A tyrosine on a loop of the bacterial ribosome maturation factor RimM lay at the heart of the binding site, where several strands of a 63-residue minibinder met it.

Target sequence: MTKPTNIHIGHCTSPHGIKGEFSFVLYNFDDSVLEDGMTLTLTPRSPESSVPQDGKEFKIKTIRIGNKAIATLEGVSDRNTVEAMIPFDIYLAREAFPETEDDEYYVNDLLGLEVYHYYTKSLLGRVMDFYENGAQIVLKIKTDKEIIEVLFLNQYIPVVDIEGGRLEIIPPIFVE

Starting binder: PLIYRQEPMEYRVFFKDKDEPLVEDFDAVDESDPNFVKLWAFKDGKVYIYRVPKSKIERIEKV

A model of the two together, with the target as the first chain:
Amino acid sequence: MTKPTNIHIGHCTSPHGIKGEFSFVLYNFDDSVLEDGMTLTLTPRSPESSVPQDGKEFKIKTIRIGNKAIATLEGVSDRNTVEAMIPFDIYLAREAFPETEDDEYYVNDLLGLEVYHYYTKSLLGRVMDFYENGAQIVLKIKTDKEIIEVLFLNQYIPVVDIEGGRLEIIPPIFVE
Amino acid sequence: PLIYRQEPMEYRVFFKDKDEPLVEDFDAVDESDPNFVKLWAFKDGKVYIYRVPKSKIERIEKV
């Protein structure tokens, strides 16, 4: 059984208004996946929080994202209850994120994947890290002998198989 | 944290030469090293990384 993974997507330290609204701070504000009806796990930042210290699931009743991310939770309808709950961290189950389009990937899904040679199918290593080069991503792959750098482009990495836990790459040839 | 496996970008690199610059196109350019430029190319089913002294490059254009 695969261990469930909760992704830390933001936090909340303040109410909004008097009718039980929260002002969420979301790390990925412009690309937030949050919608009405989604289930969040909240983990308190303070021992004084009414949220259980080991965390608790809450369902989003409404959420709107404009200049701020303003949310209500089912069962929370007044400011006093909101104030008793804050401050907390906000988590969303990995499974609740929308399906990605072709050639679109979450970074966390790439880290740790096994990396195979596209032509020989031999295991080369694992994705250990990445970095940005302008708008382009470069993966760092730990092999037996060295760390190799592979540009995240279709022709350089022909196969990305998240569910199978593998990448297939064309390893670079370093030329002086 | 969404990233994309992108199509190649075309960078045109003008290398210094005696009479006229030598011009080649590359899929990516990394200028982060103060003395060298890293260039990626895909040719005939193979991936190449070139490390070239900046002193040998006249200019780089994004196509």
């Amino acid at each position: 059984m695969t261990k469930p993974t909760n992704i830390h997507i933001g936090h909340c330290t303040s109410p909004h208004g008097i009718k039980g609204e929260f002002s969420f701070v979301l790390y990925n504000f412009d690309d937030s996946v949050l919608e009405d009806g989604m289930t969040l796990t909240l983990t308190p930042r303070s021992p004084e929080s009414s949220v259980p210290q080991d965390g608790k699931e809450f369902k989003i009743k409404t959420i709107r994202i404009g200049n701020k991310a303003i949310a209500t939770l089912e069962g929370v309808s007044d400011r006093n209850t909101v104030e008793a709950m804050i401050p907390f961290d906000i988590y969303l189950a990995r499974e609740a994120f929308p399906e990605t389009e072709d050639d679109e990937y979450y970074v966390n899904d790439l880290l740790g994947l096994e990396v195979y040679h596209y032509y020989t199918k031999s295991l080369l290593g694992r994705v250990m890290d990445f970095y940005e080069n302008g708008a382009q991503i470069v993966l760092k792959i730990k092999t037996d002998k060295e760390i190799i750098e592979v540009l995240f482009l279709n022709q350089y990495i022909p196969v990305v198989d998240i569910e199978g836990g593998r990448l297939e790459i064309i390893p670079p040839i370093f030329v002086e | 944290p969404l990233i994309y496996r992108q199509e190649p970008m075309e960078y045109r690199v003008f290398f210094k030469d005696k009479d006229e610059p030598l011009v080649e196109d590359f899929d990516a350019v990394d200028e982060s090293d103060p003395n060298f430029v890293k260039l990626w190319a895909f040719k005939d089913g193979k991936v190449y990384i070139y490390r070239v002294p900046k002193s040998k490059i006249e200019r780089i254009e994004k196509v």

All structures and binding outcomes here were computed, and none was measured. Residues numbered above 63 belong to the target, and lower numbers to the binder unless marked otherwise.

That tyrosine, Y156, touched binder residues D27, W40, A41, F42 and V47. The binder's first strand paired with the target backbone at Y105, and its fifth strand ran alongside I173 and V175. Each variant was made from the reference, the best design so far, and compared with it.

## Variant 1: P8S+A28Y+V47L

P8S+A28Y+V47L was predicted to bind far more weakly. In the reference, P8 grazed L153 and Q155, A28 rested on L151, and V47 fitted against Y156, I170 and P172. The variant could not be placed reliably on the target. Crowding at 28 or 47 was plausible, but the changes could not be separated.

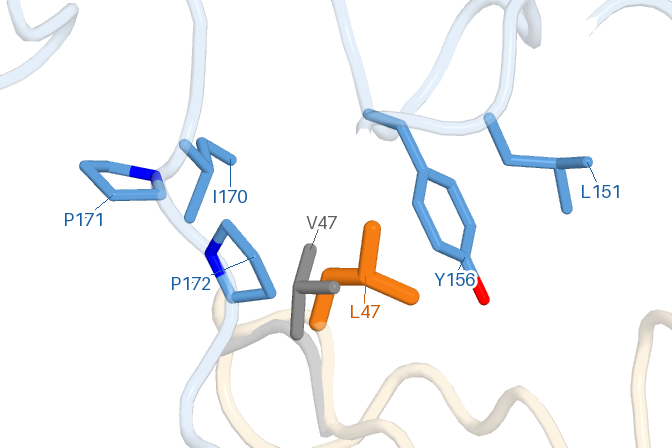
V47L, with the variant laid onto the earlier pose, showing the old side chain in gray, the new in orange, and target residues including Y156, I170 and P172 in blue. Here and below, any dashes link polar atoms that lie close in one sampled model; the discussion ignores those that don't recur across predictions.

## Variant 2: Y48Q

Y48Q, on the fifth strand, was predicted to be harmful. Tyrosine had lain against I173, whereas glutamine touched V175. Hydrogen bonds from the G45 backbone to Y119 and the R51 backbone to V175 disappeared, suggesting that the ring helped align the whole strand.

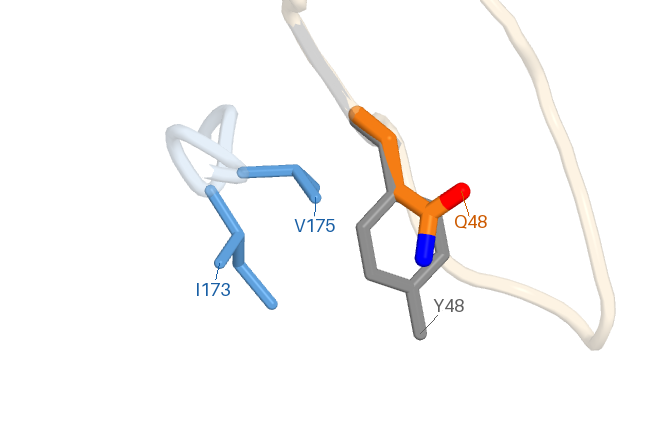
Y48Q beside target I173 and V175.

## Variant 3: V47A

With V47A, the design was predicted to bind more tightly, and it became the reference. Alanine gave up I170 but kept contact with Y156 and P172 and the backbone pairing with I173. Elsewhere, W40 reached V138 and R51 reached E176, while hydrogen bonds from R5 to P158 and E7 to N154 were lost. The smaller side chain may have let the sheet settle more comfortably.

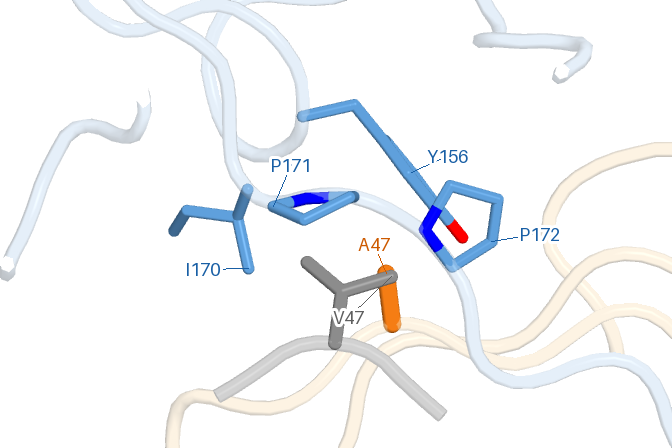
V47A among target Y156, I170, P171 and P172.

## Variant 4: D27P

D27P was predicted to weaken binding. This third-strand aspartate had both touched and hydrogen-bonded to Y156. Proline retained only the backbone bond to Q136, and the F42 backbone also lost its bond to Y156. The carboxylate probably helped position the target tyrosine.

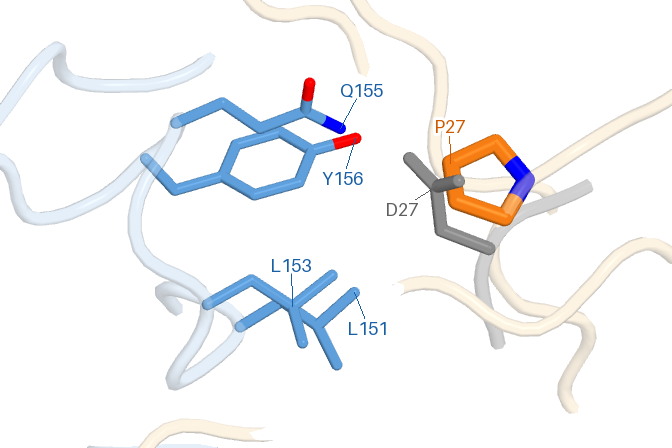
D27P near target L151, L153, Q155 and Y156.

## Variant 5: A47M

A47M was predicted to be very harmful. No dependable bound structure emerged, so methionine's contacts were unknown. Its long side chain probably overfilled the space that alanine occupied against Y156 and P172.

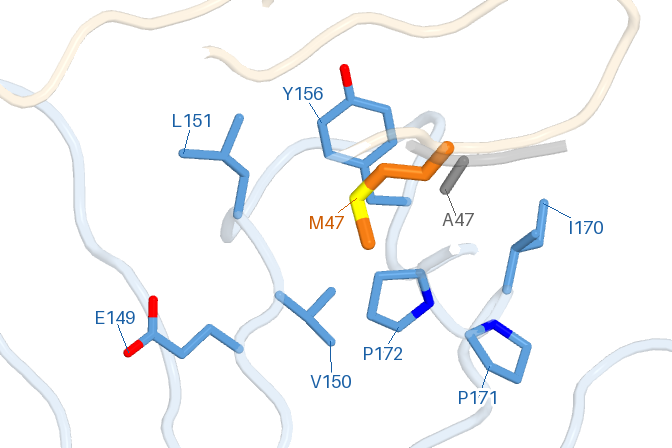
A47M with target L151, Y156, I170 and P172.

## Variant 6: Y4R

Y4R left predicted binding about the same and was not kept. Arginine preserved this first-strand position's contact with E104 and added a salt bridge to it, while Q6 gained a hydrogen bond to the A135 backbone. The charge pair may have only repaid the cost of shedding water.

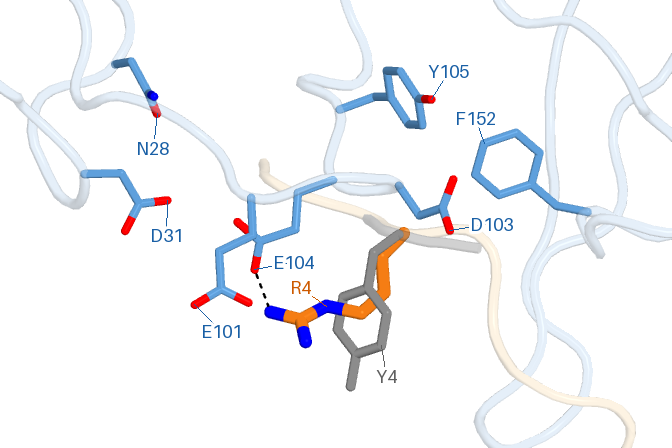
Y4R near target D103, E104 and Y105.

## Variant 7: A47L

The A47L variant was predicted to bind much more weakly. Where alanine had nestled against Y156 and P172, leucine left the binder without a trustworthy placement. This supported a size limit and suggested that leucine here could have been enough to explain variant 1.

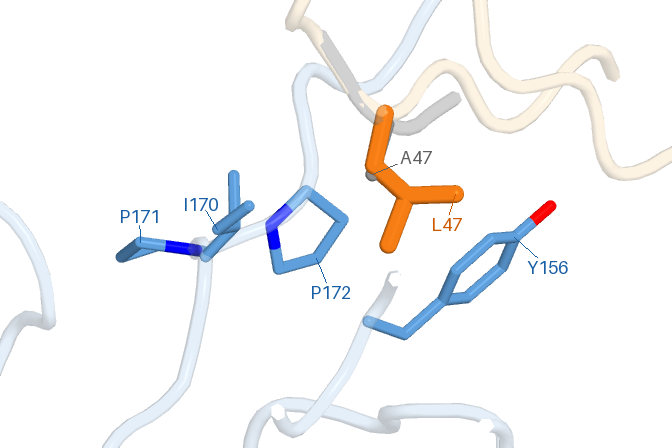
A47L among target Y156, I170, P171 and P172.

## Variant 8: Y48L

Y48L was predicted to bind more weakly. Like glutamine, leucine traded I173 for V175, and the bonds from G45 to Y119 and R51 to V175 were lost. A47 also shifted from P172 to I170. Hydrophobicity alone apparently could not replace tyrosine's broad ring.

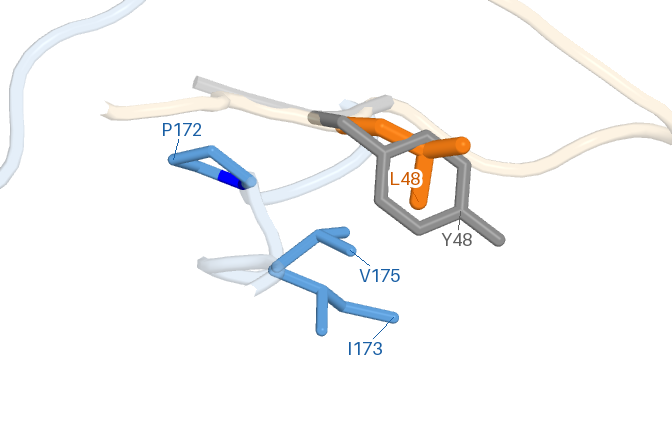
Y48L beside target P172, I173 and V175.

## Variant 9: Y50H

Y50H was predicted to be harmless but no help, and the reference stood. Histidine lay against V175 as tyrosine had, so either ring seemed adequate at this fifth-strand position.

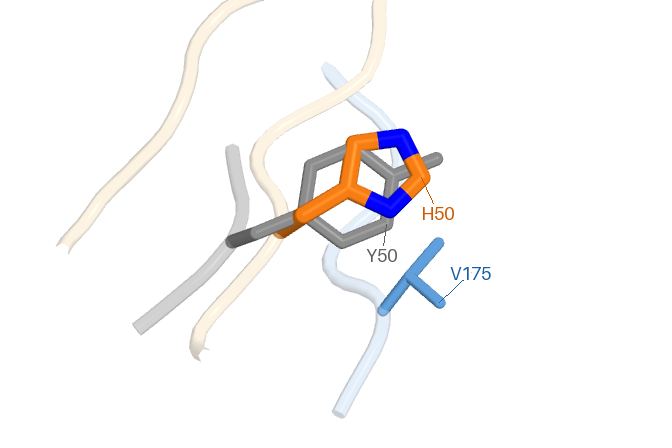
Y50H beside target V175.

## Variant 10: M9I

M9I made little difference to predicted binding and was set aside. The loop methionine had leaned on Q136, which the shorter isoleucine only brushed. That contact probably contributed little.

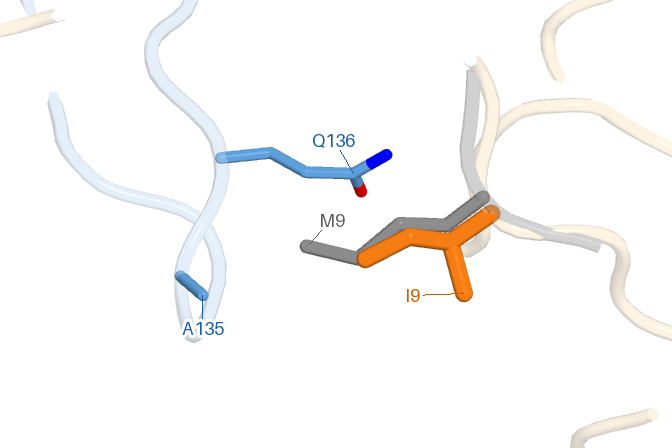
M9I near target A135 and Q136.

## Variant 11: D27G

For D27G, predicted binding was far weaker. Like proline, glycine kept the backbone bond to Q136 but lost Y156, and the bond from F42 to Y156 went too. R51 left E176, and new hydrogen bonds from R5, Q6 and E7 did not compensate. Glycine's flexibility in a strand might explain why it fared worse than proline.

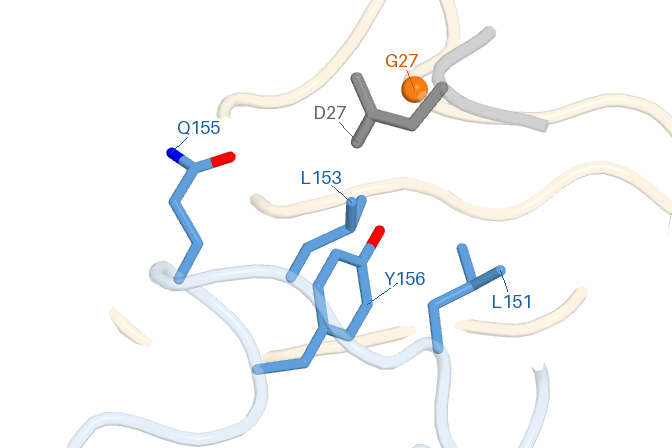
D27G near target L151, L153, Q155 and Y156.

## Variant 12: L2Y+A47I+I49W

Together, L2Y+A47I+I49W were predicted to be harmful. Y2 still touched E104 and Y106 but lost a backbone hydrogen bond to target N28. I47 added contact with I170, and W49 kept isoleucine's contacts with P172 and F174 and its strand pairing. Elsewhere, I3 left L110, W40 left V138, and A41 lost its bond to Y156. Extra bulk at 47 would fit the earlier results, though no single change could be blamed.

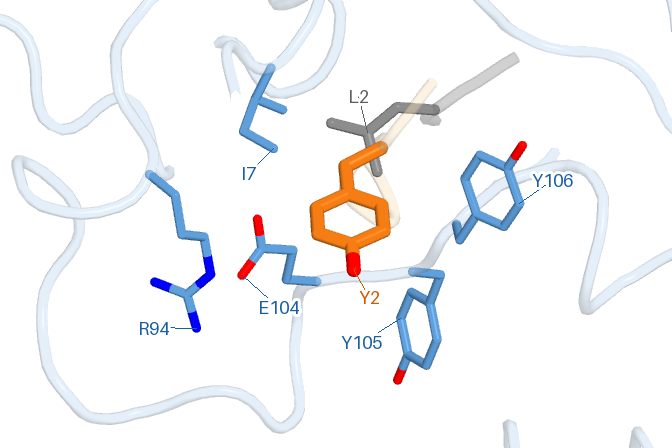
L2Y near target E104, Y105 and Y106, with the old binder laid onto the new pose.

## Variant 13: Y4I

Y4I was predicted to bind far more tightly and became the reference, with V47A retained. Tyrosine had touched only E104. Isoleucine instead paired its backbone with Y105 and entered the hydrophobic patch of V107, L110, F130, I137 and F152, taking the place I3 had held. L2 replaced P1 as the backbone partner of V107 and gained contact with target N28 and D31.

The first strand had thus slipped by one residue. Isoleucine suits both strands and nonpolar pockets, which probably favored this new alignment.

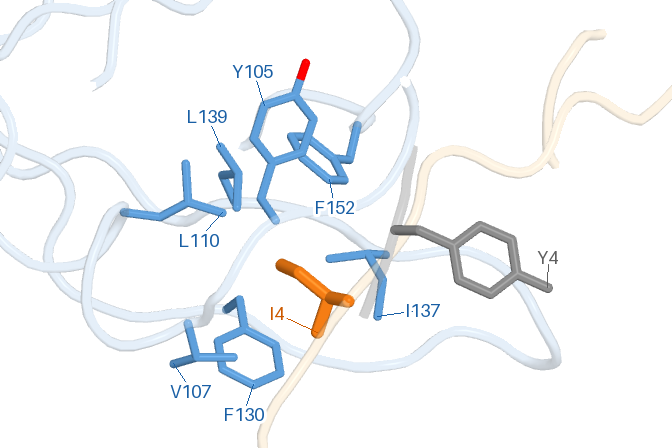
Y4I among target V107, L110, F130, I137 and F152, with the old binder laid onto the new pose.

## Variant 14: Y50F

Y50F was predicted to be neutral and was not carried forward. Phenylalanine kept the contact with V175, suggesting that the tyrosine hydroxyl was dispensable.

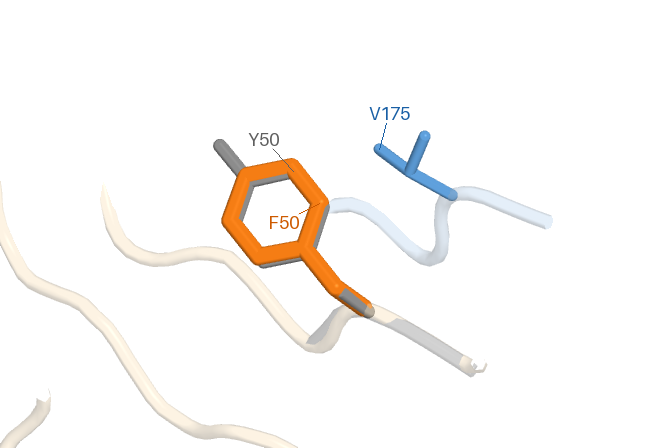
Y50F beside target V175.

## Variant 15: P1G+A28S+W40F

P1G+A28S+W40F was predicted to be helpful, and all three changes entered the reference. S28 stayed against L151 and added hydrogen bonds to N133 and Q136, which alanine's methyl group could not make. On the fourth strand, F40 kept V138 and L151 but gave up tryptophan's contacts with E149 and V150. G1 lost proline's contact with F130 and only skimmed Y106, while L2 moved onto V107 from target N28, D31 and Y106. The serine bonds were a plausible source of the gain, but no variant isolated them.

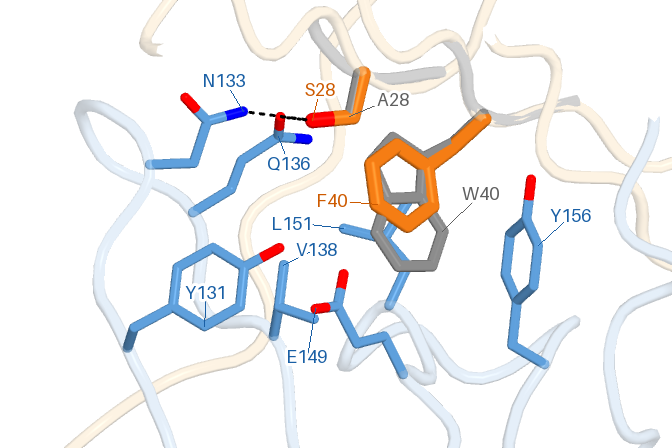
W40F and A28S with target N133, Q136, V138 and L151.

## Variant 16: Q6P+Y11F+A41L

Q6P+Y11F+A41L was predicted to bind much more weakly. Q6, just past the first strand, had paired with the D103 backbone and touched Y105, F152 and L153; proline kept only L153. Position 11 remained at the fringe of Q136, and L41 preserved the backbone bond to Y156. The first strand returned to its earlier alignment, with G1 opposite V107 and I3 opposite Y105. The contacts pointed toward proline, although this variant alone could not establish that.

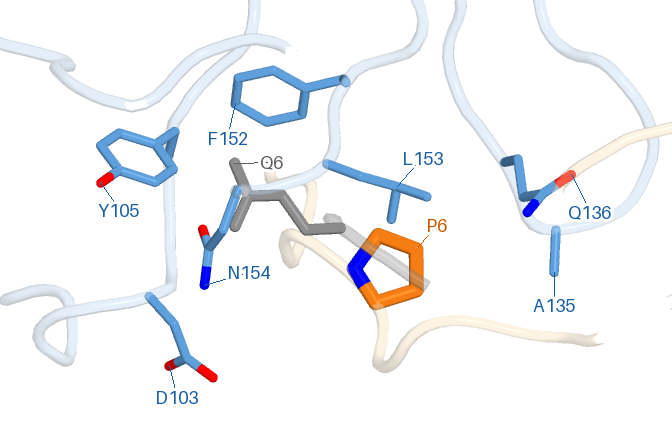
Q6P with target D103, Y105, Q136, F152 and L153.

## Variant 17: Q6P

Q6P alone was predicted to be very harmful, so the reference stayed. The same contacts vanished and the strand slid back again, without any change at 11 or 41. Proline lacks a backbone amide hydrogen and restricts the chain's shape, which probably disrupted pairing with D103.

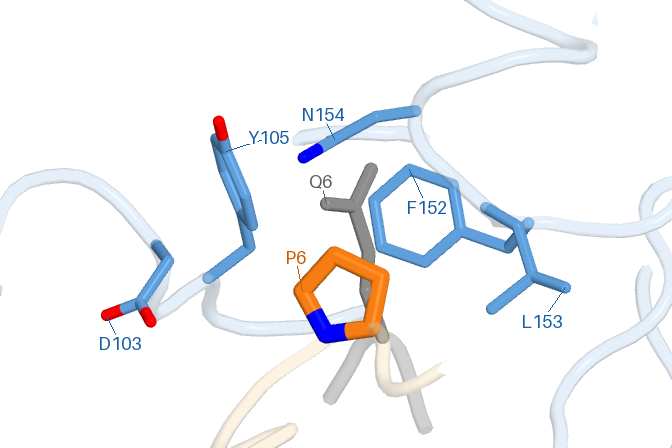
Q6P near target D103, Y105, F152, L153 and N154.

## The final design

The best design was variant 15, carrying P1G+Y4I+A28S+W40F+V47A. It was predicted to bind far more tightly than the start, and its interface was modelled with confidence.

Final binder: GLIIRQEPMEYRVFFKDKDEPLVEDFDSVDESDPNFVKLFAFKDGKAYIYRVPKSKIERIEKV

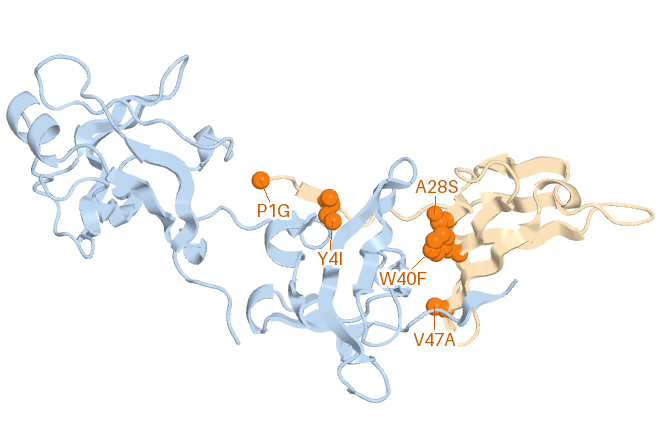
The final complex, with the target in pale blue, the binder in pale orange, and side chains that differ from the start as orange spheres.

The predictions favored a binder that paired its backbone with the target along both D103 to V107 and I173 to V175. In the first stretch, they favored isoleucine at binder position 4, set against V107, L110, I137 and F152, with L2 and Q6 continuing the pairing. Proline at 6 was strongly disfavored.

Around target Y156, they favored a hydrogen-bonding aspartate at 27 over proline or glycine, and a small side chain at 47. Alanine did best there, while leucine and methionine were the ones to avoid. Tyrosine at 48, lying on I173, was preferred to glutamine or leucine. Serine at 28 and phenylalanine at 40 suited the surface around L151, though they were tested only together and with glycine at 1. Positions 9 and 50 were more forgiving, accepting isoleucine and other aromatic rings, respectively, with little predicted effect.